Biochemist: The target is an anti-sigma factor antagonist from Planctomycetota.

Target sequence: MTNKVFRLERDGNVLIVIPQGDASGFRYHDVHQESNTTLQVLDDPSLVHVVVDFTSEQMLGSIIISVVIKVCRKVSGKGGKAVFCNASADMLEVLQTMNLTRMWTHYLSRSEAIAAVRAD

Starting minibinder: SEAERRARENDSELRLLLSAIEELLWLMRENAPEVYKGIIEKLERLQEKVKRLIENGDAPNGEAEENFRLFEELLAKAREERRKQ

Co-folded model of the target and the binder:
Amino acid sequence: MTNKVFRLERDGNVLIVIPQGDASGFRYHDVHQESNTTLQVLDDPSLVHVVVDFTSEQMLGSIIISVVIKVCRKVSGKGGKAVFCNASADMLEVLQTMNLTRMWTHYLSRSEAIAAVRAD
Amino acid sequence: SEAERRARENDSELRLLLSAIEELLWLMRENAPEVYKGIIEKLERLQEKVKRLIENGDAPNGEAEENFRLFEELLAKAREERRKQ
Repeated sequence: MTNKVFRLERDGNVLIVIPQGDASGFRYHDVHQESNTTLQVLDDPSLVHVVVDFTSEQMLGSIIISVVIKVCRKVSGKGGKAVFCNASADMLEVLQTMNLTRMWTHYLSRSEAIAAVRAD
Repeated sequence: SEAERRARENDSELRLLLSAIEELLWLMRENAPEVYKGIIEKLERLQEKVKRLIENGDAPNGEAEENFRLFEELLAKAREERRKQ
């Protein structure tokens, strides 16, 4: 495991961001550094879209969710699409209560999410 | 030195917290500002406190963890308030 807070994968022009847990399990300094690294990866113009994949099964803390918001806003601000996938029922309820799924659609699978961001 | 390393880490932590406050204020203002009015005011006060701590450049008086705890408490209250609506 090369990243403690966010695992990053790439599928063509789509960056897949996989949060690994809540901020209470990590030093805040490390969260800040990995947050900045993730945002800097999106400066690569060959990455256009983002899929945030909640497959970790861990409930995310508020600090991690704020970084997810920042990532999604950066992609949307560049004209790309941001979406969510694989959220547990509890995580999906959090995303819905915070009204995030209204701005960035949640899909049941990663493959559906990737297809959605690539569709016109 | 260790003091310098700790100061850099405290600055990094405060900047993370500031970013988190900014994102959540944006979210609350975009969605249901009336529902969150009191919580928005408290987050704005925390935002100003954190900005001043960053501007001073000194290590906080051991209060970085307390500021994160207050942030989490306010968000828990915000989520509870949303459920009532």

Structural biologist: Every structure and outcome here is computed, and none rests on a binding measurement.

Biochemist: What does R83E do, in the binder's third helix?

Structural biologist: Arg83 has no lasting contact with the target, and the calculation is indifferent to the replacement. Glu83 makes none either, which probably explains why reversing the charge is tolerated.

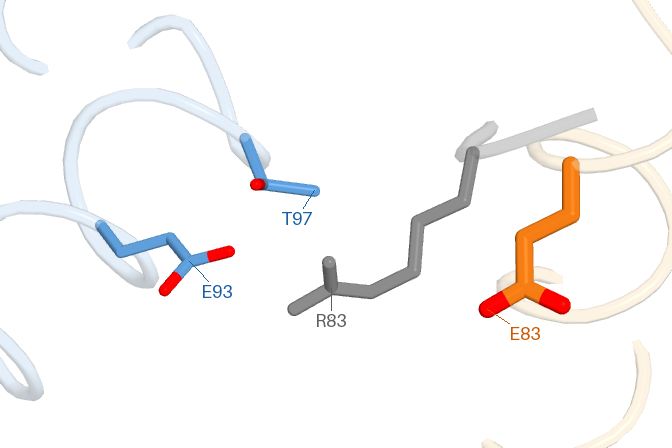
R83E near target Glu93 and Thr97, with the old side chain gray, the new one orange and target residues blue. Throughout, dashed lines are the polar contacts of just the one model drawn; a bond that most other predictions lack is treated as absent in the text.

Biochemist: And R82L, next door?

Structural biologist: Arg82 rests against target Thr97. Predicted binding holds level. Leucine keeps that contact and adds Met98, but binder Leu24 loses target Ser66, so the changes may cancel.

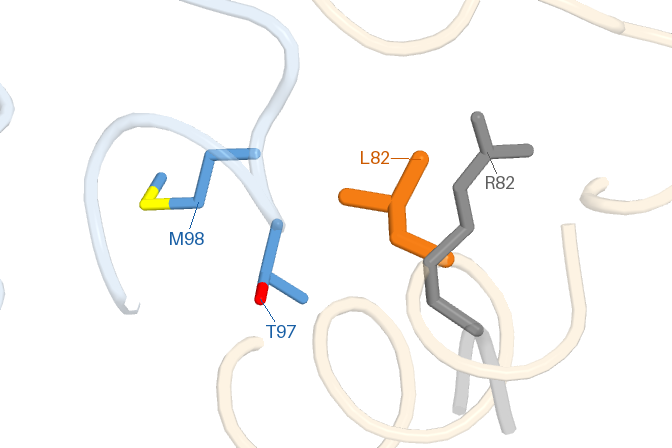
R82L with target Thr97 and Met98.

Biochemist: What about E9I, in the first helix?

Structural biologist: Glu9 forms a salt bridge with target Arg27 and touches His29. The variant is predicted to bind about as well. Isoleucine retains only His29, suggesting the bridge is dispensable.

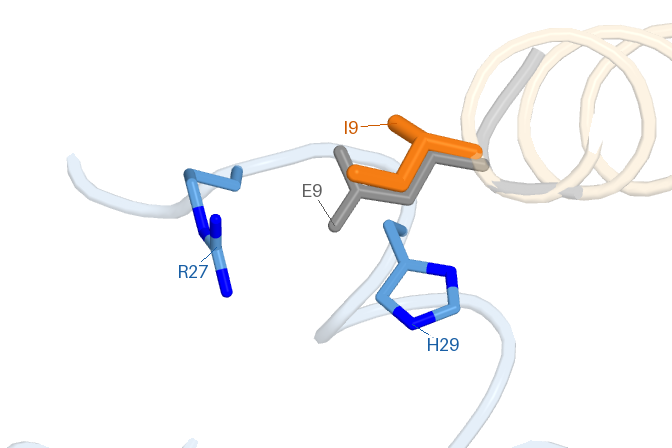
E9I with target Arg27 and His29.

Biochemist: One turn along, S12G?

Structural biologist: Ser12 hydrogen-bonds to target His29 and His32. The calculation favors glycine, and this becomes the baseline. Gly12 only grazes His32, but hydrogen bonds appear from binder Ala20's backbone region to target Ser66 and from binder Asn67 to target Ser62. Perhaps the binder settles differently.

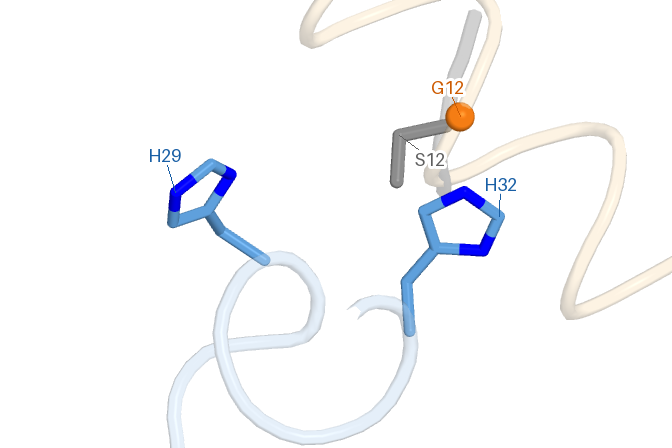
S12G with target His29 and His32.

Biochemist: How does L75F fare?

Structural biologist: Leu75, in the third helix, lies against target Met98. Little changes in predicted binding, so leucine stays. The ring also reaches Val94 and Thr97, but both newly gained hydrogen bonds vanish, possibly offsetting that.

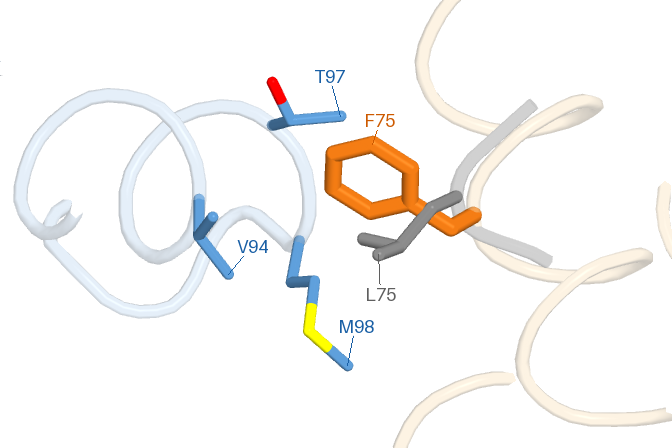
L75F with target Val94, Thr97 and Met98.

Biochemist: Suppose we combine L16V/E23S/N31H/F68L.

Structural biologist: In the first helix, Leu16 nestles among target Tyr28, Val31, His32 and Ile63. Glu23 lies along Ser66, Ile69 and Lys70 and pairs with Arg73, while Asn31 hydrogen-bonds to Asn99. Binder Phe68 brushes Ser62. This set is strongly disfavored by the calculation, and no reliable complex emerges. Shortening Leu16 and Glu23 could strip away key contacts, though neither is tested alone.

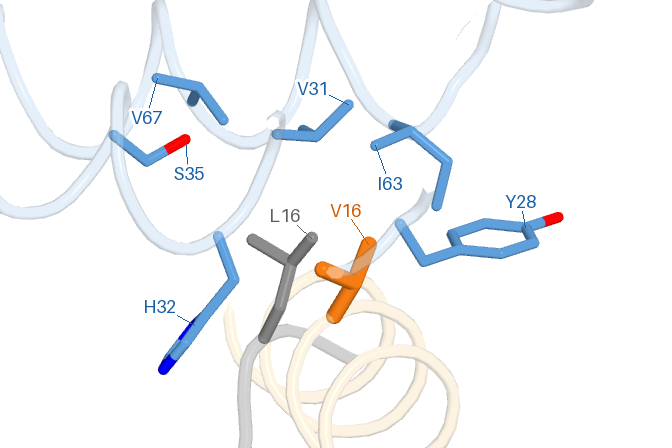
L16V with nearby target residues including Tyr28, Val31, His32 and Ile63.

Biochemist: And E13D/L27Y/F71H/A78L?

Structural biologist: Glu13 touches target Tyr28, and Leu27 meets Met98 and Leu100. From the third helix, Phe71 covers Ser62, Ile65 and Met98, and Ala78 meets Thr97. Predicted binding is far weaker, with no trustworthy placement. Extra bulk or polarity may suit this largely hydrophobic surface poorly, but the blame can't be divided.

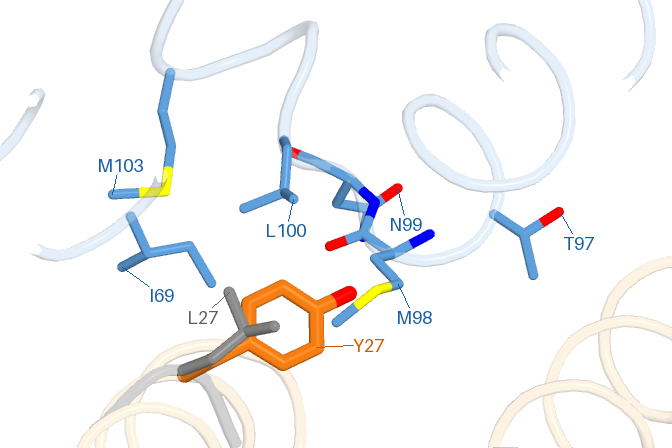
L27Y with nearby target residues including Met98 and Leu100.

Biochemist: What happens with G12S/E30Q/K37R/R82K?

Structural biologist: Gly12 skims target His32, and Arg82 skims Gln96 and Thr97. Glu30 and the second helix's Lys37 have no persistent contacts. The variant is predicted to bind more weakly. Serine regains its histidine bonds and Lys82 meets Thr97, while the bonds to Ser62 and Ser66 go. That may reflect undoing S12G, though the other replacements could contribute.

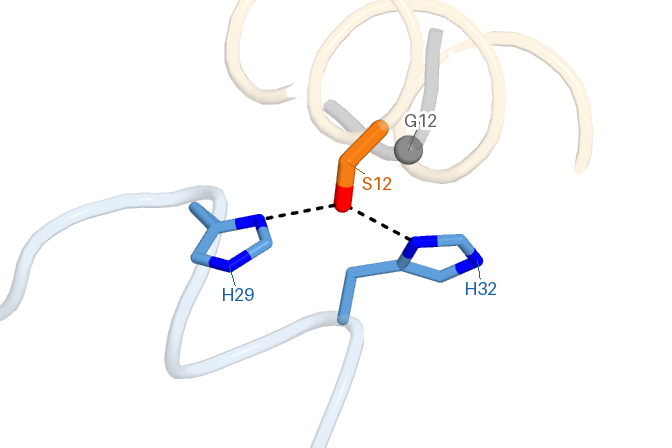
G12S with target His29 and His32.

Biochemist: Take G12R/L17P/L24R/L27I, all in the first helix.

Structural biologist: Gly12 lightly touches target His32, Leu17 does the same with Ile63, and Leu24 with Ser66 and Met98. Leu27 sits against Met98 and Leu100. The calculation disfavors this heavily and cannot place the binder with confidence. Proline tends to break helices, and Arg24 would bring charge to a greasy patch, so there are several suspects.

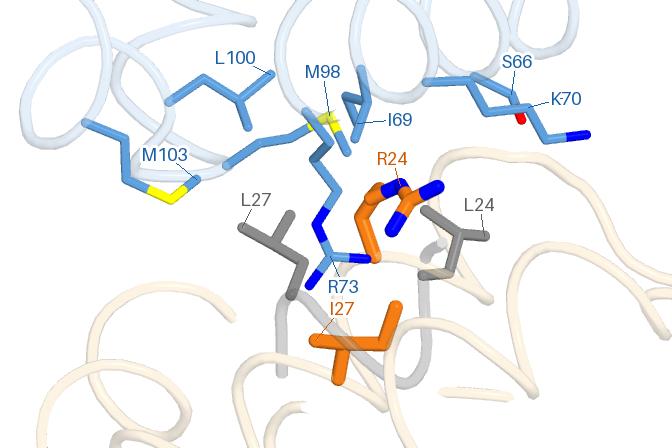
L24R and L27I with nearby target residues including Ser66, Met98 and Leu100.

Biochemist: How about E9I/E13D/W26F/F68E?

Structural biologist: Glu9 contacts target His29, Glu13 contacts Tyr28, and Phe68 grazes Ser62. Trp26, in the first helix, spans Ile69, Arg73, Met103 and Trp104. Much weaker binding is predicted. Asp13 gains a salt bridge to Arg27 and Glu68 a hydrogen bond to Ser62, but Phe26 keeps only Arg73. Lost hydrophobic coverage is a plausible cause, though not isolated here.

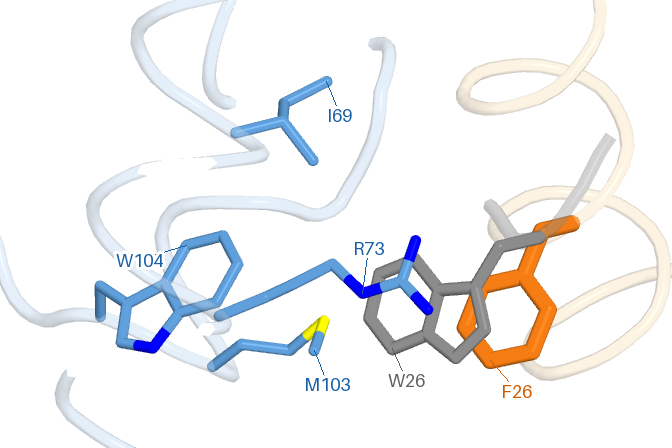
W26F with target Ile69, Arg73, Met103 and Trp104.

Biochemist: And R82I alone?

Structural biologist: Arg82 makes only glancing contact with target Gln96 and Thr97. Isoleucine is sharply disfavored by the calculation. It has no lasting contact, and the binder's bonds to Ser62 and Ser66 disappear. Leucine was tolerated on the earlier baseline, so branching near the helical backbone might matter, but the contacts don't explain so large a drop.

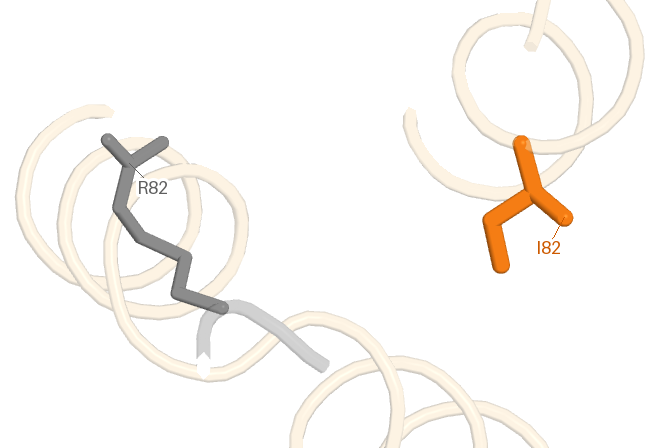
R82I, with the old binder laid onto the new pose and no target residue close enough to draw.

Biochemist: What does W26Q do?

Structural biologist: Trp26 covers target Ile69, Arg73, Met103 and Trp104. With glutamine, predicted binding is far weaker. Only the Arg73 contact survives, and a new salt bridge from binder Glu30 to that arginine doesn't compensate. The patch seems to need a broad hydrophobic face.

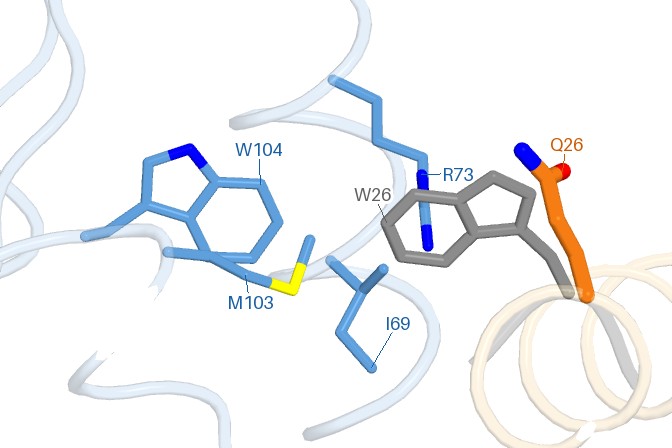
W26Q with target Ile69, Arg73, Met103 and Trp104.

Biochemist: Consider E9Q/G12S/E23D/F71H.

Structural biologist: Glu9 and Gly12 sit by target His29 and His32, respectively. Glu23 reaches past Ile69 to pair with Arg73, and Phe71 covers Ser62, Ile65 and Met98. The calculation comes out strongly against this variant. The shorter Asp23 pairs with Lys70 instead and loses Ile69, His71 loses Ile65, and Gln9 disengages. Reach and hydrophobic contact may both matter.

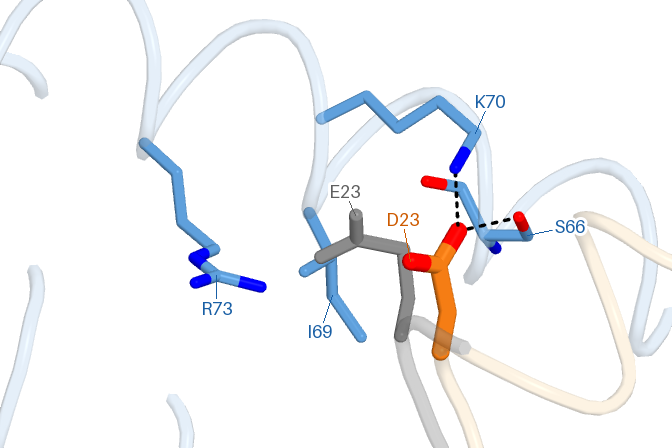
E23D with target Ser66, Ile69, Lys70 and Arg73.

Biochemist: And S19A?

Structural biologist: Ser19, midway along the first helix, hydrogen-bonds to target Lys70. Alanine is predicted to bind much more weakly, and no dependable complex forms. Only a hydroxyl is removed, so that bond may be an anchor.

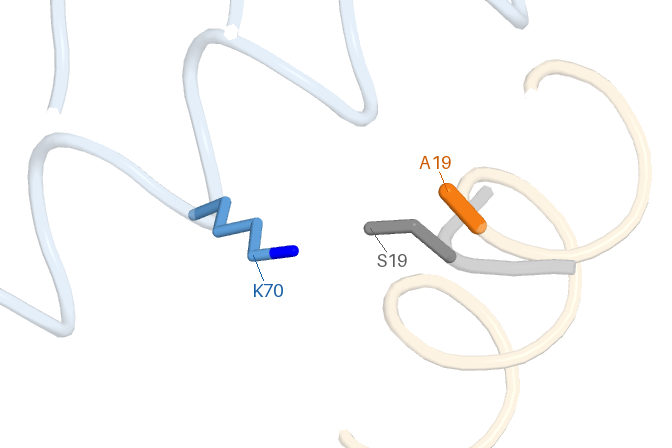
S19A with target Lys70.

Biochemist: What comes of G12S/L24Y/E30K/L74F?

Structural biologist: Gly12 grazes target His32, and Leu24 grazes Ser66 and Met98. Glu30 and the third helix's Leu74 have no lasting contacts. The variant is predicted to bind more tightly, and all four replacements enter the baseline. Tyr24 lies against Ser62, Ser66 and Met98 and hydrogen-bonds to Ser62's backbone. Lys30 meets Met103, Ser12 regains its histidine bonds, and Phe74 stays clear of the target. Tyrosine filling spare room is an attractive explanation, but the credit can't be assigned.

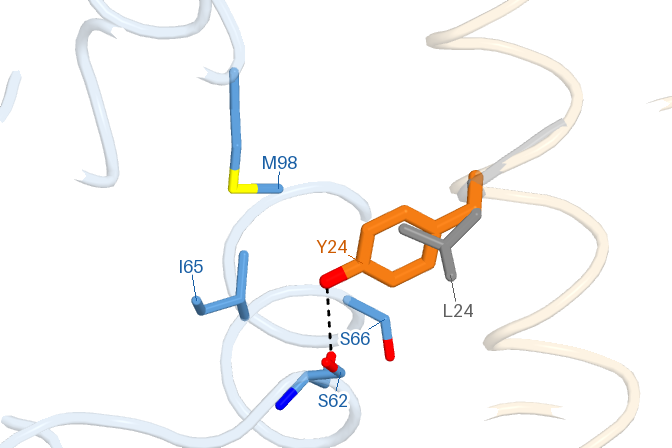
L24Y with target Ser62, Ile65, Ser66 and Met98.

Biochemist: How does W26D fare on that baseline?

Structural biologist: Trp26 still spans target Ile69, Arg73, Met103 and Trp104. Aspartate is disfavored by the calculation. It forms a salt bridge with Arg73 but gives up the rest, while binder Lys30 leaves Met103 and lies near the like-charged Arg73. A charge pair apparently can't replace the ring.

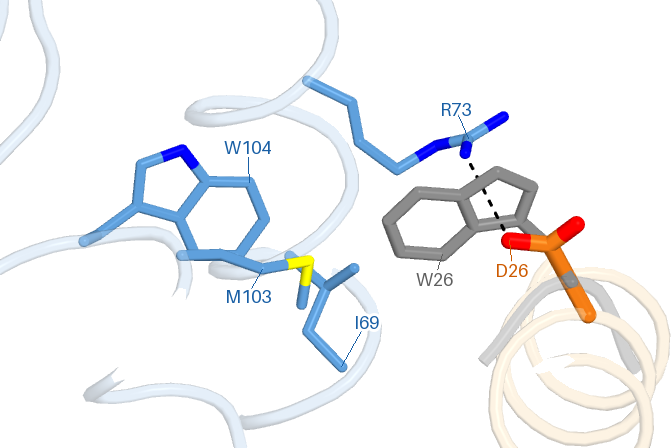
W26D with target Ile69, Arg73, Met103 and Trp104.

Biochemist: What about N67F, in the third helix?

Structural biologist: Asn67 has no stable contact in this baseline. Tighter binding is predicted, and the replacement is kept. Phe67 settles against target Ser62 and Ile63, probably burying more hydrophobic surface. Binder Tyr24 adds Ile69 and a bond to Ser66's backbone, and Asn31 bonds to Met98's backbone, although Ser12 loses its bonds to His32.

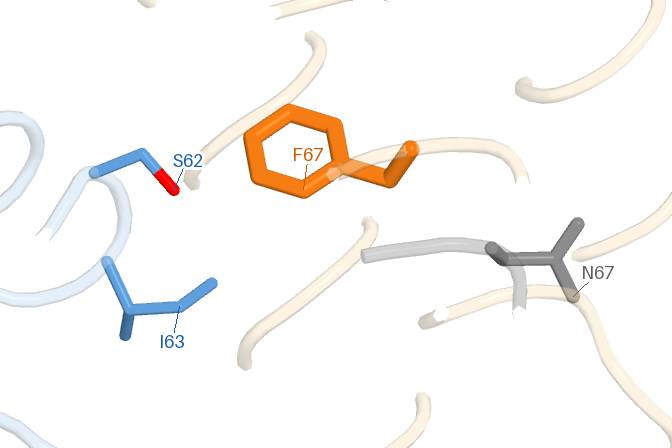
N67F beside target Ser62 and Ile63, with the old binder laid onto the new pose.

Biochemist: And R8Q, early in the first helix?

Structural biologist: Arg8 just brushes target His29. The calculation shows no real preference, so arginine stays. Gln8 makes fuller contact with His29 while binder Ser12 loses its bond to it, perhaps an even trade.

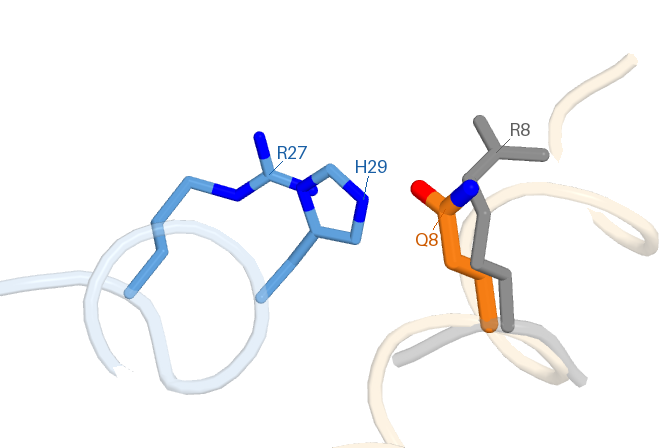
R8Q with target Arg27 and His29.

Biochemist: Which design comes out best overall?

Structural biologist: The one carrying L24Y/E30K/N67F/L74F, with serine back at position 12. It is predicted to bind far more tightly than the start, through a confidently modelled interface.

Its sequence: SEAERRARENDSELRLLLSAIEEYLWLMRKNAPEVYKGIIEKLERLQEKVKRLIENGDAPNGEAEEFFRLFEEFLAKAREERRKQ

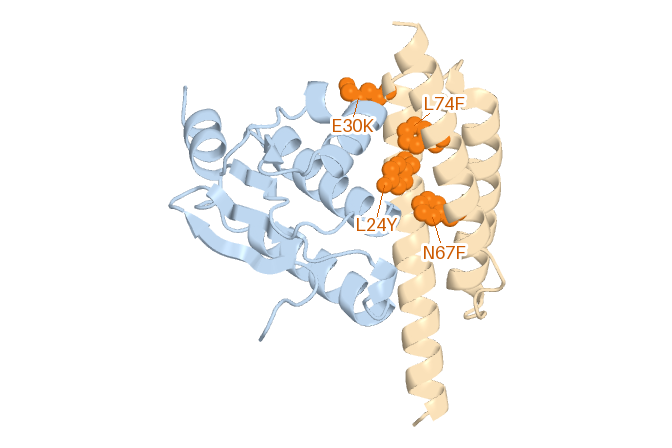
The final complex, with the target pale blue, the binder pale orange and side chains that differ from the start as orange spheres.

Biochemist: So what does this target want from a binder?

Structural biologist: The predictions favor broad hydrophobic coverage with a few well-placed polar groups. Single replacements give the clearest evidence: tryptophan at binder position 26 over target Ile69, Arg73 and Met103, a serine hydroxyl at 19 for Lys70, and phenylalanine at 67 against Ser62 and Ile63.

Grouped replacements support, less certainly, leucine at 16 by target Tyr28 and Ile63, glutamate at 23 to reach Arg73, and tyrosine at 24 for the backbone of Ser62 and Ser66. They also suggest keeping Leu27 and Phe71 against target Met98. Binder positions 8, 9, 75 and 83 tolerate the single changes tried, while 12 appears to depend on context.

The predictions argue against isoleucine at 82, probably against proline within the first helix, and against losing the hydroxyl at 19 or trading the ring at 26 for a small polar side chain, even one that gains a salt bridge.